# Designing a nanobody against a YybH family protein

The target is a YybH family protein from Actinomycetes, possibly a single domain of it.

Target sequence: MLDTVYEPEAVFVRRDGVRVSGAERRAANAGILALGRPIEVTPRQVHVAGDLALLIVDWSIEGHLAATATDVAKRGEDGLWRYVIDNPFGIDAP

Starting nanobody, numbered sequentially along the chain: DVQLVESGGGLVQPGGSLRLSCAASESIVGTPTLAWYRQGPGEQRELVAVIFSGGRTNYADSVKGRFTISRDNAKNMVYLLMSNLRPEDTAVYYCNRQGRPPWGQGTQVTVSS

Computed backbone of the complex, before any changes:
């Protein structure tokens, strides 16, 4: 399920600024799920150009941390949007 | 890096109020997310309140309706107004960007009869 919302070569930017993809991205996502804490997500801005979307999203993990993400999604031929860049710390990043 | 210094803690009776202050060493105009955390005795540090760059706020369920986070960009200050305080709010309170080091010394809030 989680993998189906990402393009195969999608990039995840860790809090330390290191960009990961493939197996490392899947491991990072699994780690967040293992926290078992509710995650609130509120899109602030969505800017669409053709099959690309720029997303600015406020998010928080209960009791843990919060930030504003800057993500990029792409609409596939099947009509589904998938992340190409998942950058959860966005303009908060170092 | 921005240094954040907490103040305004103290001893207060249940039902009382306090305003915590967080002074930033640099302008916070470009800082998108600022938050208050707390750590009670023997507990892990927990996120209490956040203010996003757009002005939206969010709170832990345990403090909703009682605590208010705000920021004053002109003064480089972040505030936490705490009302109707309970013994369970006793903790060291920290101001932080993204829940990551470095942490300040914090400011102690003690709610006791």
């Amino acid at each position: 399920m989680l993998d189906t919302v990402y393009e195969p070569e999608a990039v995840f930017v860790r809090r330390d600024g290191v960009r990961v993809s493939g197996a490392e991205r899947r491991a990072a996502n699994a780690g967040i799920l293992a926290l078992g804490r509710p995650i609130e997500v509120t899109p602030r801005q969505v800017h669409v150009a053709g099959d690309l979307a720029l997303l600015i999203v406020d998010w928080s993990i209960e009791g843990h941390l919060a930030a504003t993400a800057t993500d990029v999604a792409k609409r596939g031929e099947d009509g589904l949007w998938r992340y190409v860049i998942d950058n959860p710390f966005g303009i908060d990043a170092p | 890096d921005v240094q954040l210094v907490e103040s305004g803690g103290g001893l207060v009776q249940p039902g009382g109020s306090l305003r915590l202050s967080c002074a930033a060493s640099e302008s916070i105009v470009g800082t998108p997310t600022l938050a208050w955390y707390r750590q009670g005795p023997g507990e892990q540090r927990e996120l209490v309140a956040v203010i996003f760059s757009g002005g939206r706020t969010n709170y832990a369920d345990s403090v909703k309706g009682r605590f208010t986070i705000s920021r004053d960009n002109a003064k480089n200050m972040v505030y936490l107004l705490m009302s109707n305080l309970r013994p369970e709010d006793t903790a060291v309170y920290y101001c932080n960007r993204q829940g990551r080091p470095p942490w300040g010394q914090g400011t102690q809030v003690t709610v006791s009869s």

All structures and binding outcomes here are computed, not measured.

## 1. What does glutamine 98 to serine do?

The binder's Gln98, in CDR3, rests against target Phe89 and Asp92 and hydrogen-bonds to Arg15 and the Asp92 backbone.

Predicted affinity increases, making this the running best. Ser98 hydrogen-bonds to Asp92, while binder Thr33 gains contact with target Ala66 and Thr68. Some contacts from CDR2 lapse, but the smaller side chain may let the loops settle more comfortably.

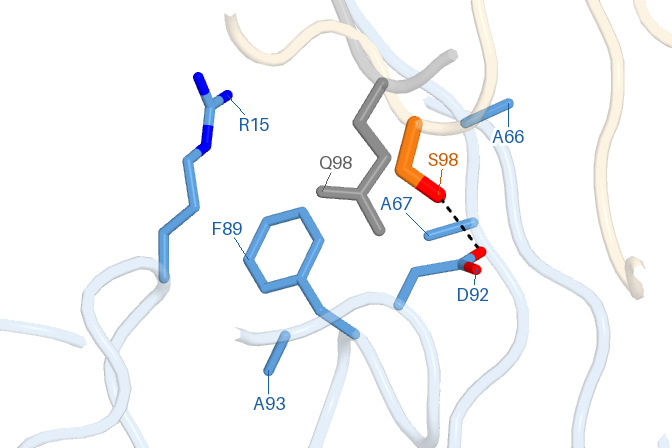
Glutamine 98 to serine near target Arg15, Phe89 and Asp92, with the old side chain gray, the new one orange and target residues blue. Only one of the repeated predictions is pictured each time, with dashes for its possible hydrogen bonds; the text follows the consensus of the predictions, so the two can differ.

## 2. What about proline 32 to tyrosine with arginine 100 to isoleucine?

Binder Pro32, in CDR1, touches target Thr68, Ile91 and Asp92. Arg100, in CDR3, hydrogen-bonds to the Asp92 backbone.

This design is a better predicted binder, and both replacements carry forward. Tyr32 lies against target Ile91 and Ile100 against Pro94, while binder Thr33 trades hydrogen bonding with Thr68 for Asp92. Both new side chains find nonpolar partners, which may help, though neither can be credited alone.

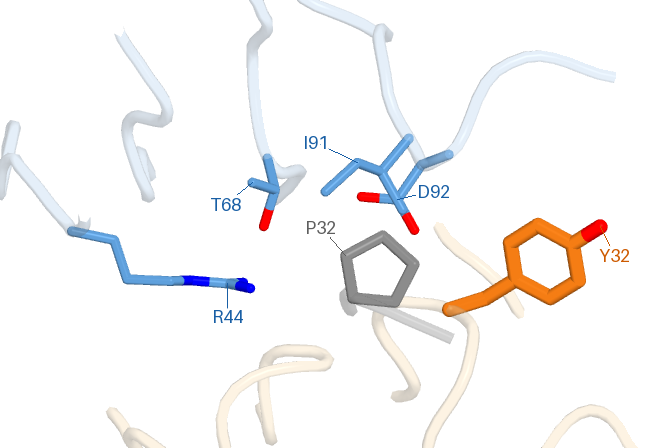
Proline 32 to tyrosine near target Thr68, Ile91 and Asp92.

## 3. How does glycine 99 to lysine fare?

The binder's Gly99, in CDR3, only grazes target Arg15 and Leu65.

The replacement is predicted to be beneficial and joins the running best. Lys99 lies along target Leu65, hydrogen-bonds to the side chain and backbone of His64, and bonds to Arg15 through its own backbone. A long carbon chain with a polar tip seems to suit this mixed surface.

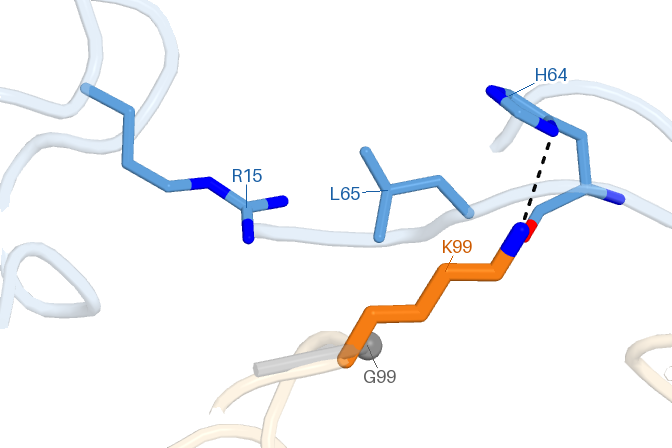
Glycine 99 to lysine near target Arg15, His64 and Leu65.

## 4. Does tyrosine 59 to asparagine matter?

Binder Tyr59, in CDR2, makes only glancing contact with target Glu62.

Predicted affinity is about the same, so the running best stands. Asn59 has no lasting contact with the target, suggesting that the ring contributes little to the interface.

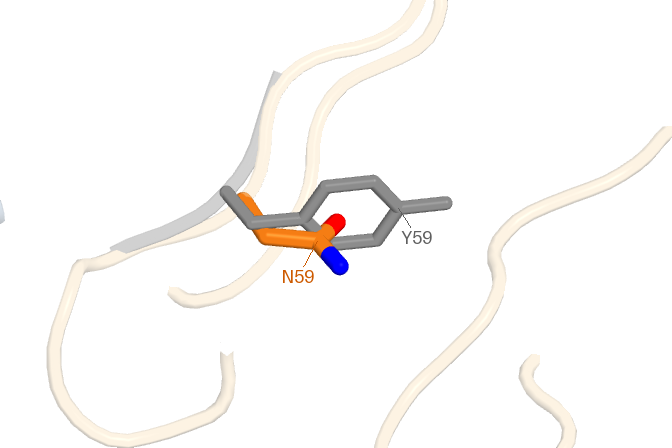
Tyrosine 59 to asparagine, with no target residue close enough to draw.

## 5. What follows from asparagine 58 to histidine?

In CDR2, binder Asn58 hydrogen-bonds to the target strand residues Glu40 and Ser60.

The replacement is predicted to be neutral and is not kept. His58 touches both residues but hydrogen-bonds only to Ser60. The added packing may offset the lost bond.

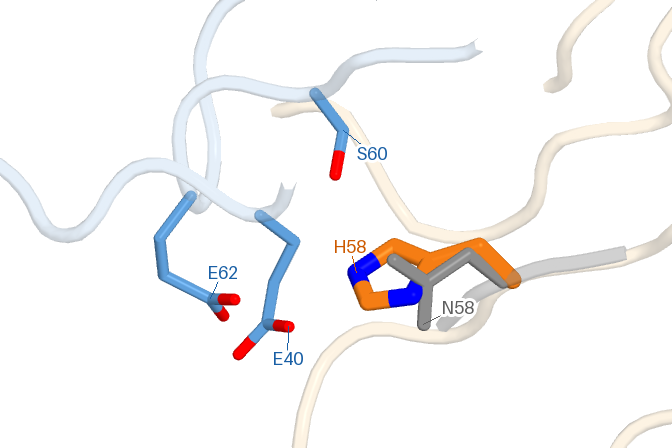
Asparagine 58 to histidine near target Glu40 and Ser60.

## 6. How does serine 53 to valine compare?

The binder's Ser53, also in CDR2, hydrogen-bonds to target Arg44.

Predicted affinity decreases sharply. Val53 hardly reaches Arg44, and binder Thr33 loses contact with target Ala66. Either the missing hydroxyl or the added branched bulk could be responsible.

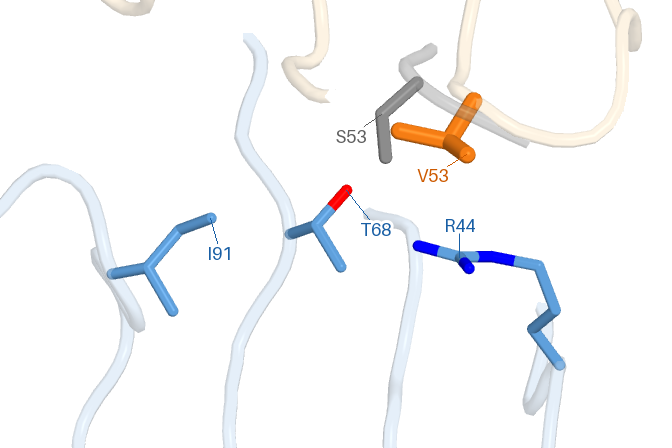
Serine 53 to valine near target Arg44, Thr68 and Ile91.

## 7. And serine 53 to phenylalanine?

Here an aromatic ring replaces the same binder serine, the hydrogen-bond partner of target Arg44.

The design is a much poorer predicted binder. Phe53 presses against target Arg44, Thr68 and Ile91, so extra contact is not enough. As with valine, the site may lack room for a larger nonpolar group.

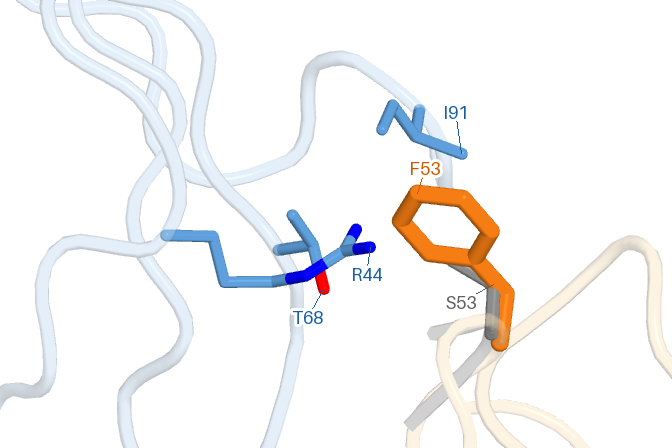
Serine 53 to phenylalanine near target Arg44, Thr68 and Ile91.

## 8. What comes of threonine 31 to glutamine with phenylalanine 52 to threonine?

Binder Thr31, in CDR1, just brushes target Ile91. Phe52, in CDR2, lies across target Asp58, Trp59, Ala66 and Ala67.

The pair is predicted to be strongly deleterious. The nanobody cannot be placed reliably on the target, so new contacts are unknown. Losing the broad ring is a plausible cause, but this design cannot separate the replacements.

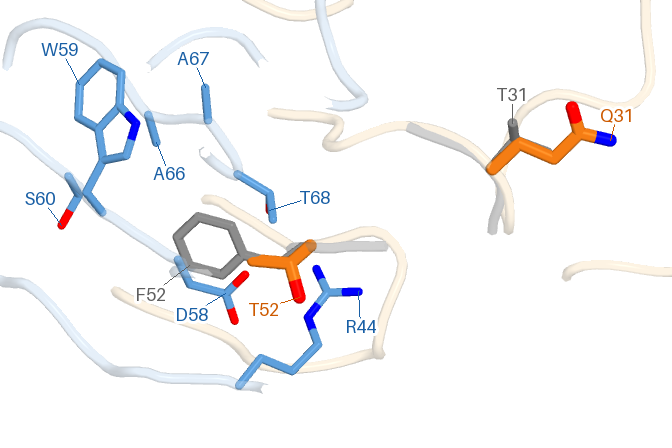
Phenylalanine 52 to threonine and threonine 31 to glutamine, laid onto the earlier design's pose near target Asp58, Trp59, Ala66 and Ala67.

## 9. What happens with serine 53 to glycine?

This replacement removes the binder side chain that hydrogen-bonds to target Arg44.

Predicted affinity hardly changes, and serine stays. Gly53 only skims Arg44, so the hydrogen bond appears dispensable. That points to bulk as the likelier trouble with valine and phenylalanine.

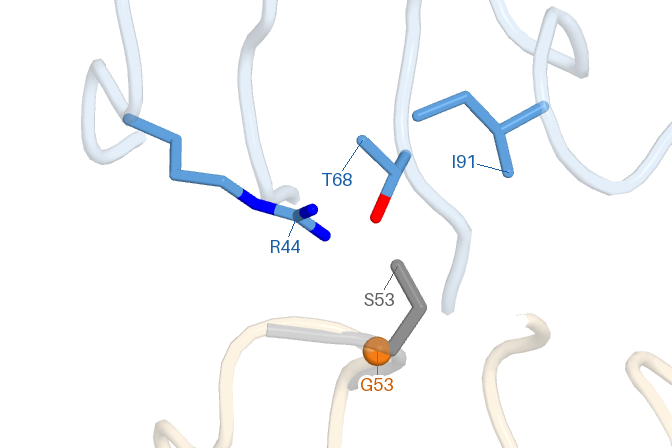
Serine 53 to glycine near target Arg44, Thr68 and Ile91.

## 10. Where does serine 98 to glutamine lead?

In the running best, binder Ser98 hydrogen-bonds to the target's Ala66 backbone and, through its own backbone, to Arg15.

Restoring the starting residue gives a poorer predicted binder. Gln98 regains its contacts with Phe89 and Asp92, but the Ala66 bond goes, as does binder Thr33's packing on Ala66. As in the first design, serine seems to allow a closer fit there.

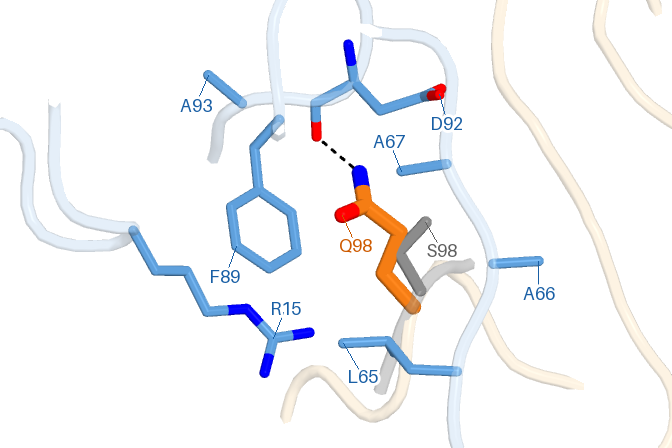
Serine 98 to glutamine near target Arg15, Ala66, Phe89 and Asp92.

## 11. What about phenylalanine 52 to leucine with serine 98 to alanine?

Binder Phe52 covers target Asp58, Trp59, Ala66 and Ala67, while Ser98 hydrogen-bonds to Arg15 and Ala66.

Predicted affinity decreases steeply, and no dependable binding arrangement emerges. Leucine is hydrophobic but lacks a flat ring, and alanine lacks a hydroxyl. Either loss, or both, could explain the result.

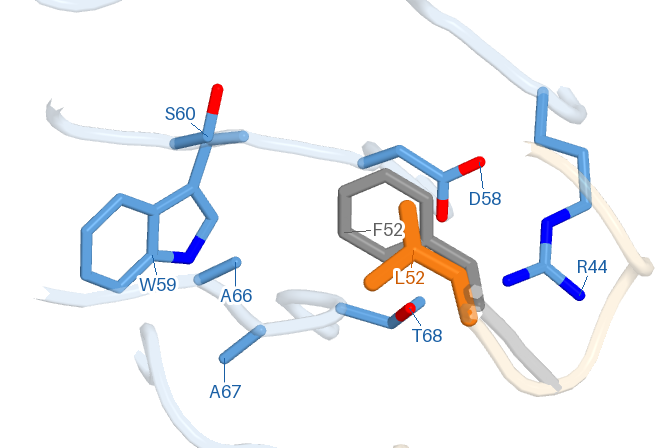
Phenylalanine 52 to leucine near target Asp58, Trp59, Ala66 and Ala67.

## 12. What does arginine 97 to methionine change?

The binder's Arg97, in CDR3, hydrogen-bonds to the backbone of target Asp92 and Ala93.

The replacement is predicted to be highly deleterious. Met97 makes no persistent target contact, binder Lys99 loses its bond to the His64 side chain, and Thr33 leaves Ala66. Methionine's side chain cannot donate hydrogen bonds, so it probably leaves this target loop unanchored.

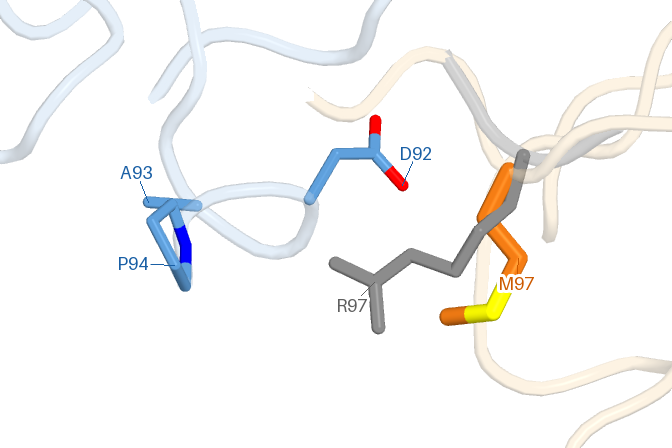
Arginine 97 to methionine near target Asp92, Ala93 and Pro94.

## 13. How does tyrosine 32 to tryptophan with valine 50 to alanine fare?

Binder Tyr32 rests on target Ile91, and Val50, in CDR2, on Ala66.

This is a far poorer predicted binder. Trp32 reaches both Ile91 and Asp92, but Ala50 scarcely meets Ala66. Binder Thr33 shifts a hydrogen bond from Asp92 to Thr68, and Arg97 loses its bond to Ala93. The larger ring may disturb the target loop, or alanine may leave a gap; the two effects cannot be told apart.

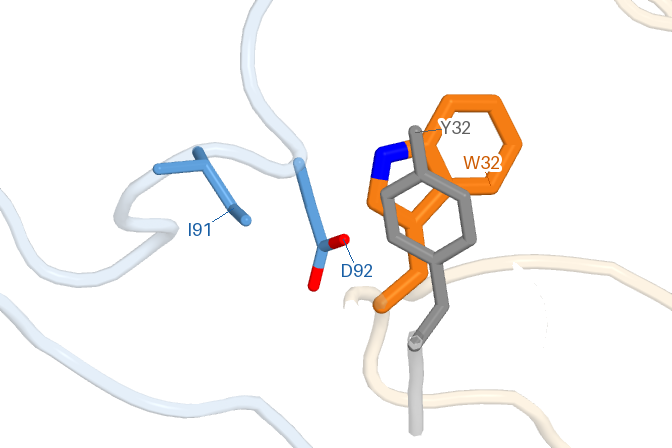
Tyrosine 32 to tryptophan near target Ile91 and Asp92.

## 14. What is the effect of threonine 33 to glutamine?

In CDR1, binder Thr33 sits against target Ala66 and Ala67 and hydrogen-bonds to Asp92 through both backbone and side chain.

Predicted affinity decreases greatly. Gln33 keeps only the Ala67 contact. Binder Arg97 gains a salt bridge with Asp92 but loses its bonds to the target backbone. Glutamine is probably too long to reproduce threonine's compact fit.

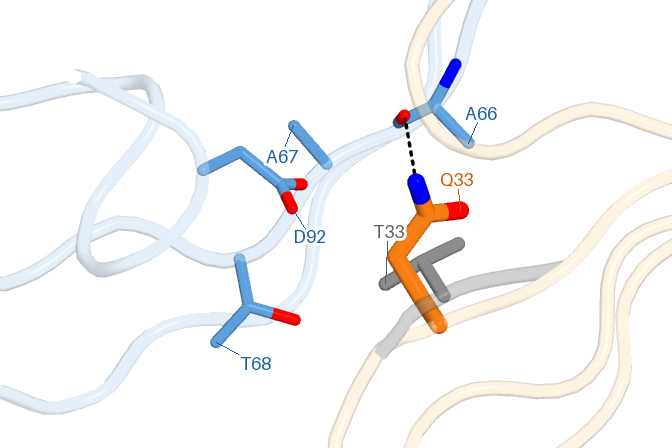
Threonine 33 to glutamine near target Ala66, Ala67 and Asp92.

## 15. Does glycine 54 to serine make a difference?

The binder's Gly54, in CDR2, is only faintly in contact with target Arg44.

The predicted effect is neutral, leaving the running best unchanged. Ser54 leans on Arg44, so there seems to be room for a small side chain but little to gain.

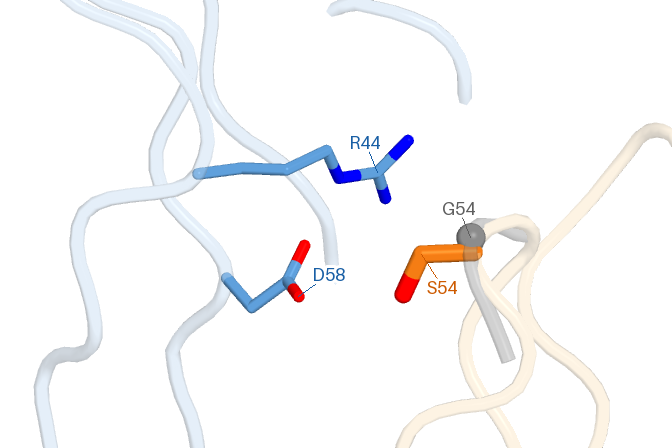
Glycine 54 to serine near target Arg44 and Asp58.

## 16. What follows from phenylalanine 52 to threonine with asparagine 58 to proline?

Binder Phe52 spans target Asp58, Trp59, Ala66 and Ala67, and Asn58 hydrogen-bonds to Glu40 and Ser60.

Together the replacements give a much poorer predicted binder, with no trustworthy model of the complex. Ring loss is again a suspect, although proline could also distort the binder's backbone.

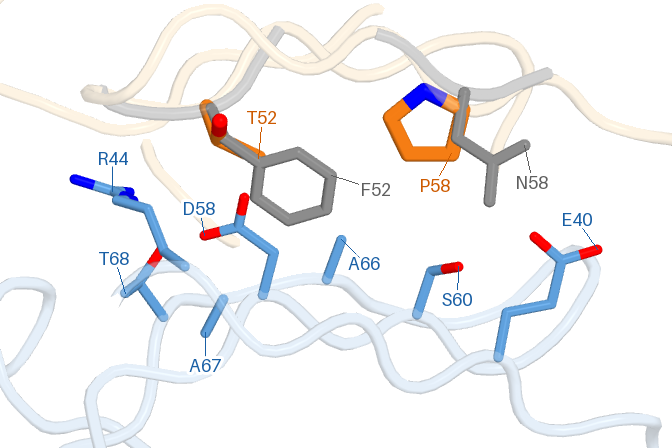
Phenylalanine 52 to threonine and asparagine 58 to proline, laid onto the earlier design's pose near target Glu40, Asp58, Ser60 and Ala66.

## 17. What does phenylalanine 52 to glutamine do alone?

This time only binder Phe52 changes, giving up the ring that contacts target Asp58, Trp59, Ala66 and Ala67.

Predicted affinity decreases drastically, and the nanobody's position is again uncertain. Replacing this residue is therefore enough by itself. Read with the threonine and leucine designs, this suggests that the target strands need a broad, flat partner.

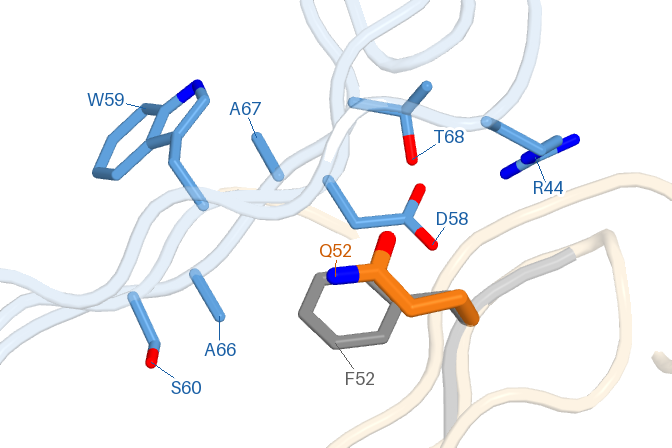
Phenylalanine 52 to glutamine, laid onto the earlier design's pose near target Asp58, Trp59, Ala66 and Ala67.

## What this target wants

The best design overall is the third, carrying Tyr32, Ser98, Lys99 and Ile100. It is a far better predicted binder than the start, with a confidently modelled interface.

Final sequence: DVQLVESGGGLVQPGGSLRLSCAASESIVGTYTLAWYRQGPGEQRELVAVIFSGGRTNYADSVKGRFTISRDNAKNMVYLLMSNLRPEDTAVYYCNRSKIPPWGQGTQVTVSS

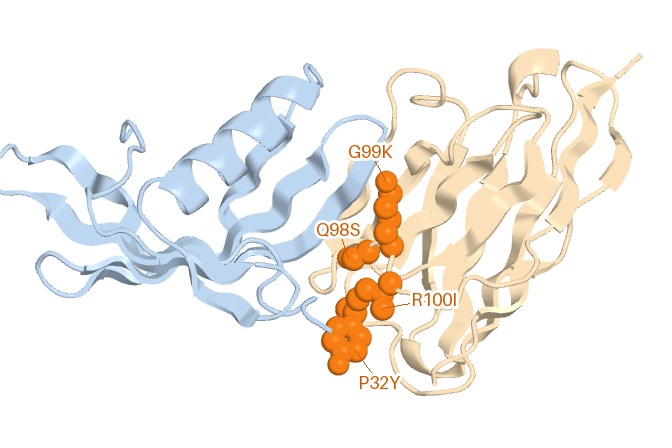
The whole final complex, with the target pale blue, the binder pale orange and side chains that differ from the start as orange spheres.

The predictions favor keeping binder Phe52 across the target strands, compact Thr33 between Ala66, Ala67 and Asp92, and Arg97 bonded to the backbone of Asp92 and Ala93. In CDR3 they prefer serine to glutamine at 98, and lysine to glycine at 99, beside target His64 and Leu65. Tyr32 and Ile100, covering target Ile91 and Pro94, are favored as a pair. Binder Leu47, against target Gly63 to Leu65, and Arg56, salt-bridged to Asp58, also form part of the interface but are untested.

Binder positions 54, 58 and 59 tolerate the single replacements tried, without predicted gain. The predictions argue against anything bulky at 53, losing the ring at 52, lengthening 33, removing hydrogen-bond donors at 97, or combining tryptophan at 32 with alanine at 50.